Student: The target is egg lysin (sperm-lysin), with this sequence: MKITWAITSTLSLLLLTGCSIKQEIKPVGMLESKEVCIIQNPAVLNNFLPVYQQALIEKGYKPILKQSPDNVNVCPITSTYTANWRWDMALYMAYANIKVYKNGVLSGEATYDSLSGSANMGKFINGEVKIKELVGQLYP

The starting nanobody is: EVQLVESGGGLVQAGGSLRLSCVASGITDNYDNMAWYRQPPGNERDWVATIQAGITRYADSVKGRFTVSRDNAKNTLYLQMNSLEPEDTATYYCWDNFHRIWGQGTLVTVSS

Co-folded model of the target and the binder:
């Protein structure tokens, strides 16, 4: 008497595709001044600018706010920033970019990018902590 | 290539209304982080309004009179301008904050 039983093994493949969160830091080199002019970006609604300013102050820099978004020559050391918040069950900072120019030449850049990793649950970070981390790695 | 094209500008009497449109083409993502700026004759560009992830913010000079909105199905950003004043005379520009791209502008003239 042969007992034949079919074992149907359903392997549920959990696809972890596209889950990388990218961060790239090109540290700015030696700065000859503690004054950093930040070009304000009012298209960035969240608390980016105050946190960026505070992070600079904590590193011993003096942030100076400017309102001329098209002129990276406005000061000897000028910085631009942008950031994008997304909604996916919660509001989170999905992208941030900080650029530092010395005499109008791009000299340092920090980028945080979770847009390609939208399925990665690690994307739900504290934006303020991330901003401070980026500034800490970007500035000497 | 992403391009922004503004329309809806023109001549209007003080107290009147206009609706500006900004059509985005070549968009490969769905980020909702756009703004309106304006450049009065002989002056620098001034921020007017931002929409980001459904959250809106306005410059004090236009708050309560202007409304920014987006129709995602049409990839179009709108600026509804009510109770227009001569000081609102400017070229109005659409701004995509993520791609950092300006439109070519649309002129609004408000006569007294």
């Amino acid at each position: 008497m042969k007992i034949t039983w079919a074992i149907t093994s359903t392997l549920s493949l959990l696809l972890l595709t596209g889950c990388s969160i990218k961060q790239e830091i090109k540290p700015v080199g030696m700065l000859e001044s503690k004054e950093v002019c930040i070009i304000q970006n009012p298209a960035v609604l969240n608390n980016f600018l105050p946190v960026y300013q505070q992070a600079l102050i904590e590193k011993g820099y003096k942030p100076i706010l400017k309102q001329s978004p098209d002129n990276v020559n406005v000061c000897p050391i000028t910085s631009t920033y942008t950031a994008n918040w997304r909604w996916d069950m919660a509001l989170y900072m999905a992208y941030a970019n900080i650029k530092v120019y010395k005499n109008g030449v791009l000299s340092g850049e920090a980028t945080y990018d979770s847009l390609s990793g939208s399925a990665n649950m690690g994307k739900f970070i504290n934006g303020e902590v991330k901003i401070k981390e980026l500034v800490g790695q970007l500035y000497p | 290539e992403v391009q922004l094209v503004e329309s809806g500008g023109g001549l209007v009497q003080a107290g009147g209304s206009l609706r500006l449109s900004c059509v985005a083409s070549g968009i490969t993502d769905n980020y909702d982080n756009m703004a309106w700026y304006r450049q009065p004759p002989g002056n620098e560009r001034d921020w007017v309004a931002t929409i980001q992830a459904g959250i809106t913010r306005y410059a004090d000079s236009v708050k309560g009179r202007f409304t920014v909105s987006r129709d995602n199905a049409k990839n179009t950003l709108y600026l509804q301008m009510n109770s227009l004043e001569p000081e609102d005379t400017a070229t109005y520009y659409c701004w995509d904050n993520f791609h950092r791209i300006w439109g070519q502008g649309t002129l609004v003239t408000v006569s007294s």

Tutor: All the complexes here are modelled, so structures and binding outcomes are predictions, not measurements.

Student: Numbering each chain sequentially, what does Y31W+N97Q do to the binder?

Tutor: Tyr31 in CDR1 has no steady contact, while Asn97 in CDR3 hydrogen-bonds to target Asn41 and Thr82 and rests against Ala43. The variant is predicted to bind worse. It has no reliable pose, and the swaps' effects cannot be separated.

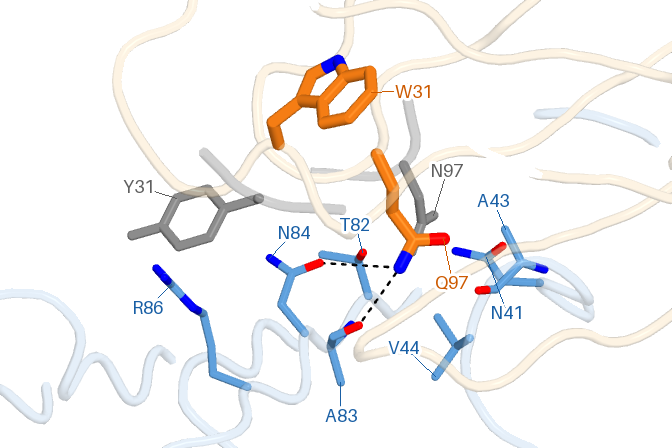
Y31W+N97Q near target Asn41, Thr82 and Arg86, with old side chains gray, new ones orange and target residues blue. These views use one predicted model apiece and draw its polar contacts as dashes; the description keeps to bonds found in a majority of the models.

Student: What about N33L+Q52L?

Tutor: Asn33 in CDR1 hydrogen-bonds to the target's Ala83 backbone; Gln52 in CDR2 touches target Leu45 and bonds to its backbone. The modelled interaction gets much weaker, with no clear pose. Leucine side chains cannot hydrogen-bond, which may matter at either position.

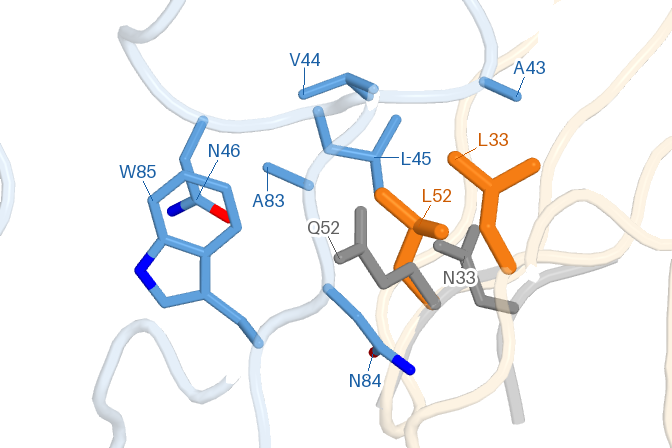
N33L+Q52L laid onto the earlier design's pose, near target Leu45 and Ala83.

Student: And Q52W+F98T?

Tutor: Besides Gln52, this replaces Phe98 in CDR3, which lies against target Asn84, Tyr95 and Leu115. Predicted binding is far worse, and placement is uncertain. Either added bulk at 52 or lost aromatic packing could be responsible.

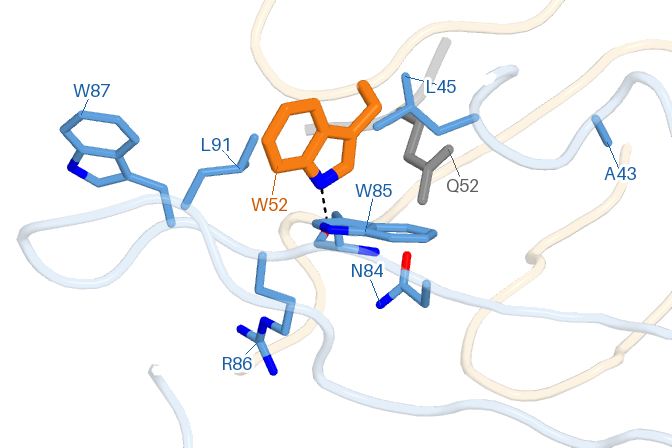
Q52W near target Leu45, Asn84 and Trp85.

Student: How does Y31D+R57E fare?

Tutor: Tyr31 lacks a steady partner, and Arg57 in CDR2 leans on target Leu45. This variant is predicted to bind better and becomes the working design. Asp31 meets target Arg86 and hydrogen-bonds to the Trp87 backbone, while Glu57 keeps the Leu45 contact. Binder Asp32 gains a salt bridge to Arg86, and Asn33 a bond to the target's Ala43 backbone. Extra negative charge may suit this surface, but neither swap is isolated.

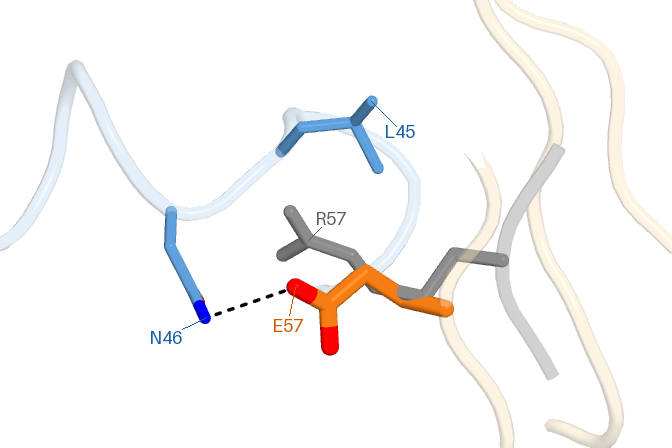
R57E beside target Leu45 and Asn46.

Student: Building on that, what does W95L do?

Tutor: Trp95 in CDR3 only grazes target Ala43. Predicted binding is about the same, so tryptophan stays. Leucine also grazes Ala43, and binder Glu57 picks up target Asn46. The large ring apparently adds little here.

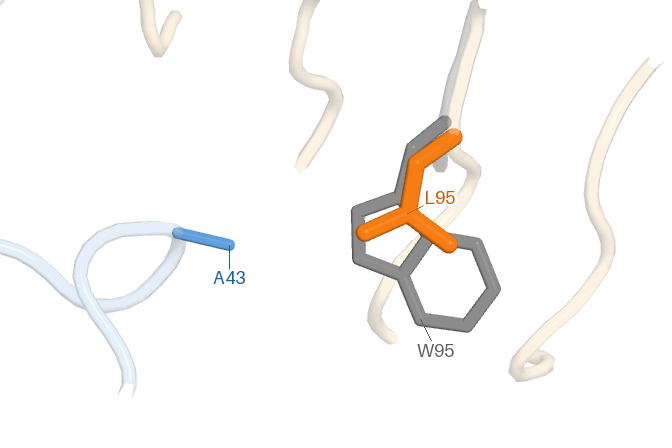
W95L beside target Ala43.

Student: And T50I?

Tutor: Thr50 in CDR2 hydrogen-bonds to the target's Pro42 backbone and nestles against Ala43 and Leu45. The modelled interaction becomes far weaker, without a dependable pose. Isoleucine keeps the branching but is larger and lacks the hydroxyl, suggesting that the bond or the fit matters.

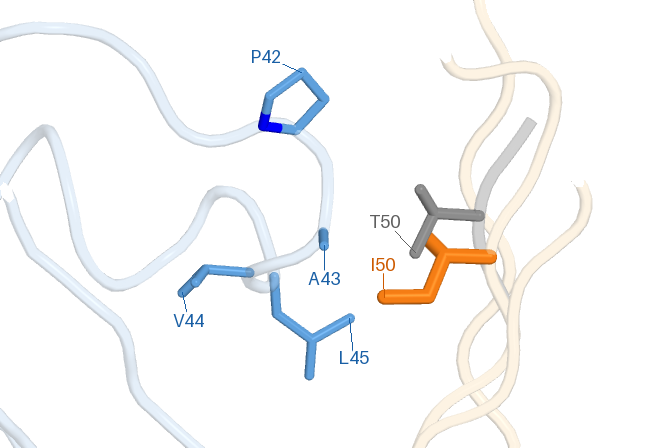
T50I near target Pro42, Ala43 and Leu45.

Student: What happens with N33V?

Tutor: In the working design, Asn33 bonds to the target's Ala43 backbone. With valine, the nanobody is predicted to bind much worse. No convincing pose emerges, plausibly because the bonding amide is gone.

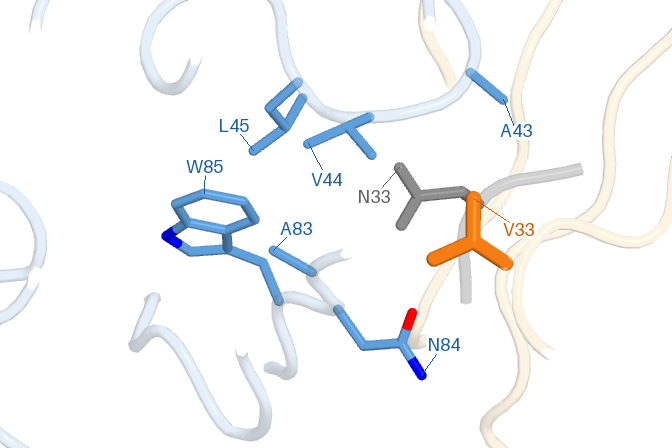
N33V near target Ala43 and Ala83.

Student: And the larger N33I?

Tutor: It replaces the same partner of target Ala43. The modelled interaction is far weaker and the pose unresolved. Extra hydrophobic surface seems no substitute for a polar contact.

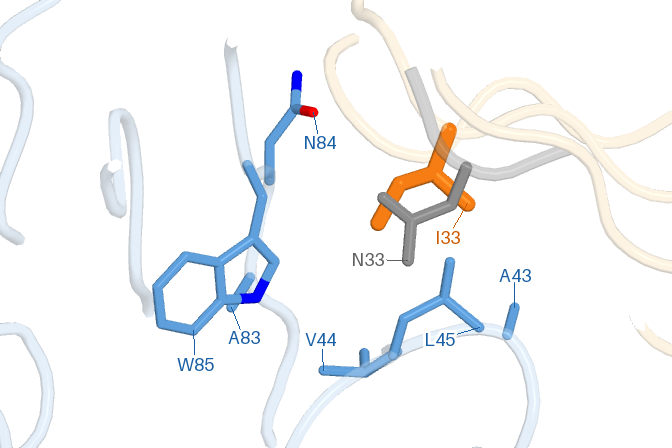
N33I near target Ala43, Leu45 and Ala83.

Student: What about A35Q?

Tutor: Ala35 in CDR1 just brushes target Ala43. Predicted binding gets much worse, with no trustworthy pose. There may be too little room for glutamine.

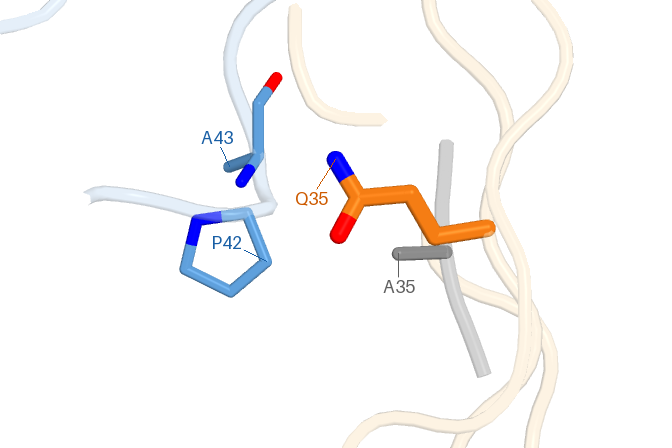
A35Q beside target Pro42 and Ala43.

Student: How does N33Q+E57K turn out?

Tutor: Asn33 holds the target's Ala43 backbone, and Glu57 touches target Leu45. The variant is predicted to bind far worse and cannot be placed reliably. A longer amide might misalign the bond, or the charge reversal might hurt.

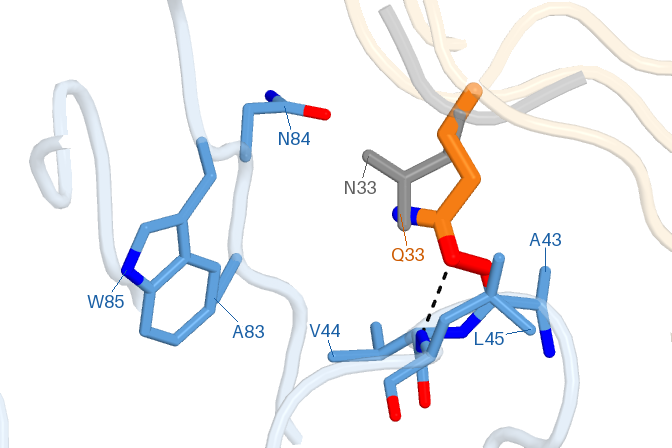
N33Q near target Ala43, Ala83 and Asn84.

Student: What if Q52G removes a side chain?

Tutor: Gln52 now lies against target Leu45 and Trp85. The modelled interaction is essentially unchanged, and the swap is not kept. Glycine hardly reaches Leu45, but binder Asn33 gains contact there and Phe98 meets target Arg86, perhaps compensating.

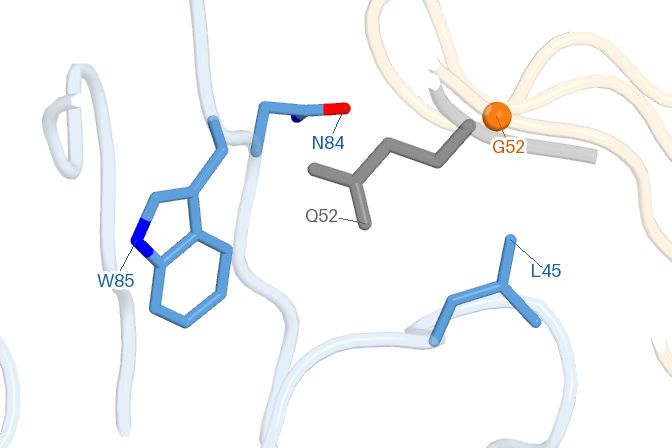
Q52G near target Leu45, Asn84 and Trp85.

Student: And T50W?

Tutor: Thr50 supplies the bond to target Pro42 and contacts Ala43 and Leu45. Tryptophan makes predicted binding far worse, leaving no clear pose. Like isoleucine, it removes the hydroxyl and adds bulk, probably spoiling a close fit.

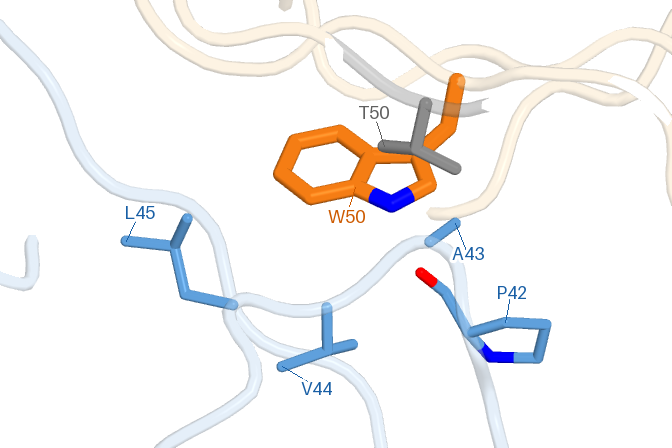
T50W near target Pro42, Ala43 and Leu45.

Student: What does N97R do?

Tutor: Asn97 touches target Ala43 and hydrogen-bonds to Thr82. The modelled interaction weakens sharply. The pose is uncertain, but long, charged arginine probably fits poorly where a compact amide sits.

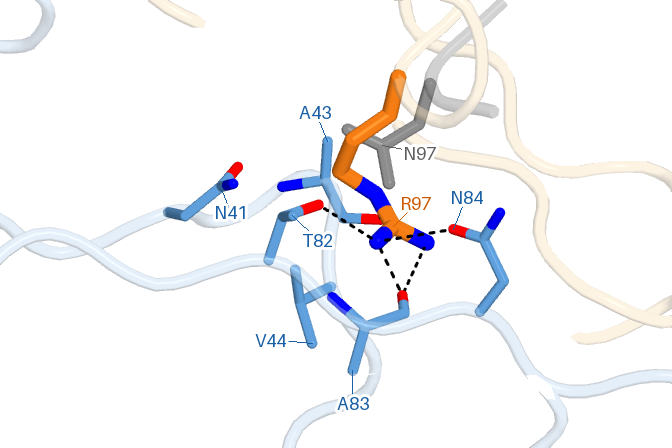
N97R near target Asn41, Ala43 and Thr82.

Student: How about D32E+Q52Y?

Tutor: Asp32 in CDR1 forms the salt bridge to target Arg86, while Gln52 contacts target Leu45 and Trp85. This pair is predicted to bind much worse, with no settled pose. Both side chains grow, so crowding is possible, though neither can be blamed alone.

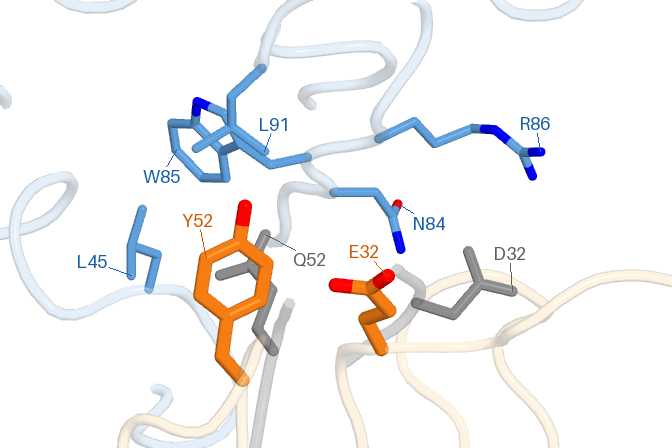
D32E+Q52Y near target Leu45, Trp85 and Arg86.

Student: And D32R by itself?

Tutor: That reverses the charge of the aspartate paired with target Arg86. The modelled interaction gets stronger, making this the working design. Arg32 only skims target Asn84. Binder Ala35 and Glu57 gain contacts with target Ala43 and Asn46, respectively, while binder Asp29 loses its packing against Arg86 and Asp31 its bond to Trp87. These contacts do not clearly explain the gain.

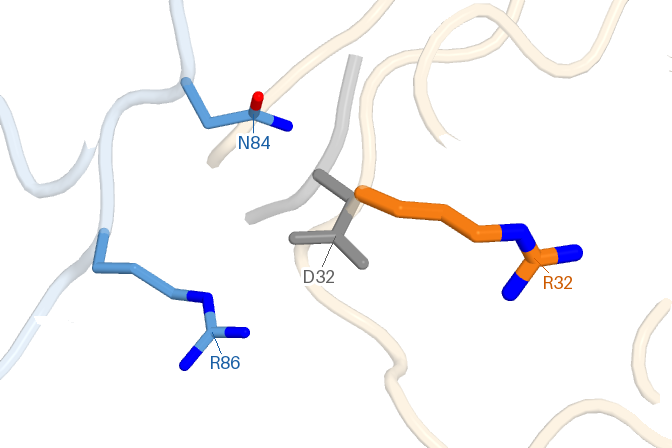
D32R near target Asn84 and Arg86.

Student: From there, what about D31Y+E57K?

Tutor: Asp31 touches target Arg86; Glu57 contacts target Leu45 and Asn46 and bonds to the latter's backbone. Binding is predicted to be far worse, with no reliable pose. Removing both acids roughly undoes the earlier paired swap, suggesting that at least one matters.

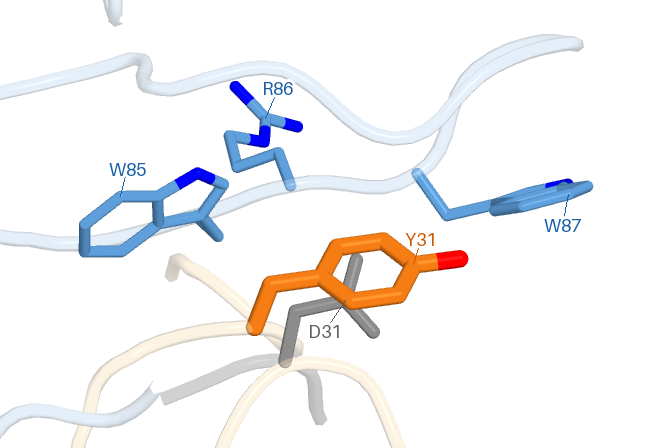
D31Y near target Trp85, Arg86 and Trp87.

Student: What does Q52D do?

Tutor: Here Gln52 rests against target Asn84 and Trp85 and hydrogen-bonds to the Trp85 backbone. The variant is predicted to bind far better and is carried forward. Asp52 keeps those contacts and adds target Leu45. Binder Asn33 gains contact with Asn84, and binder Ala53 with Trp85. The shorter polar side chain may allow closer seating, even though Asp31 loses target Arg86 and Arg32 comes near that like charge.

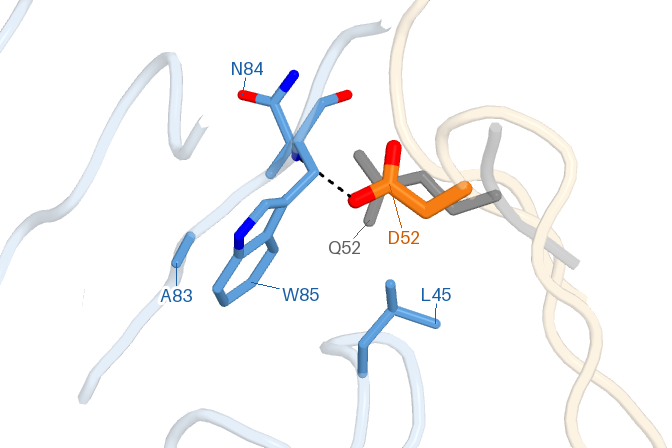
Q52D near target Leu45, Asn84 and Trp85.

Student: Which design is best overall?

Tutor: Y31D+D32R+Q52D+R57E, which has a confidently modelled interface and is predicted to bind far better than the start. Its sequence is: EVQLVESGGGLVQAGGSLRLSCVASGITDNDRNMAWYRQPPGNERDWVATIDAGITEYADSVKGRFTVSRDNAKNTLYLQMNSLEPEDTATYYCWDNFHRIWGQGTLVTVSS

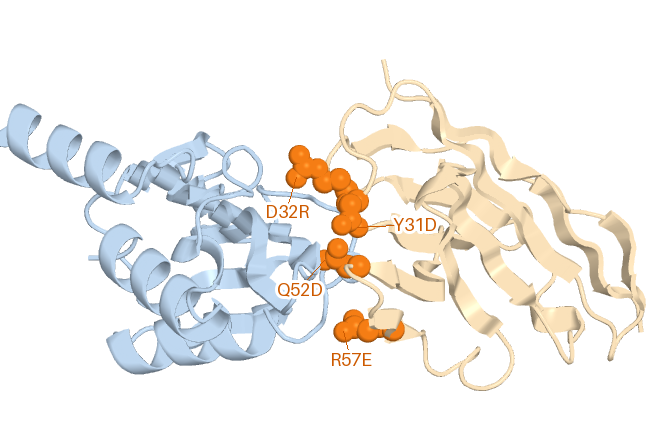
The whole final complex, with the target pale blue, the binder pale orange and side chains that differ from the start as orange spheres.

Student: So what does this target want from a binder?

Tutor: The predictions favor compact polar side chains that hydrogen-bond to it, often to its backbone. Binder Asn33 bonds to target Ala43 and Ala83, Thr50 to Pro42, Asp52 to Trp85, and Asn97 to Asn41 and Thr82. They also favor a small residue at binder position 35, and the acids at 31 and 57 taken as a pair. Arginine is preferred over aspartate at 32 for unclear reasons, so a modelled salt bridge is not always worth keeping.

Hydrophobic contacts accompany these bonds: binder Trp47 on target Pro42, Ile55 on Leu45 and Leu91, and Phe98 on Tyr95. Binder Asp29 and Arg100 form salt bridges to target Arg86 and Asp70, respectively. No variant isolates those contributions.

The predictions argue against hydrophobic replacements at 33 and 50, glutamine at 35 and arginine at 97. Large hydrophobic residues at 52 and lysine at 57 also look risky, though they appear only alongside other swaps.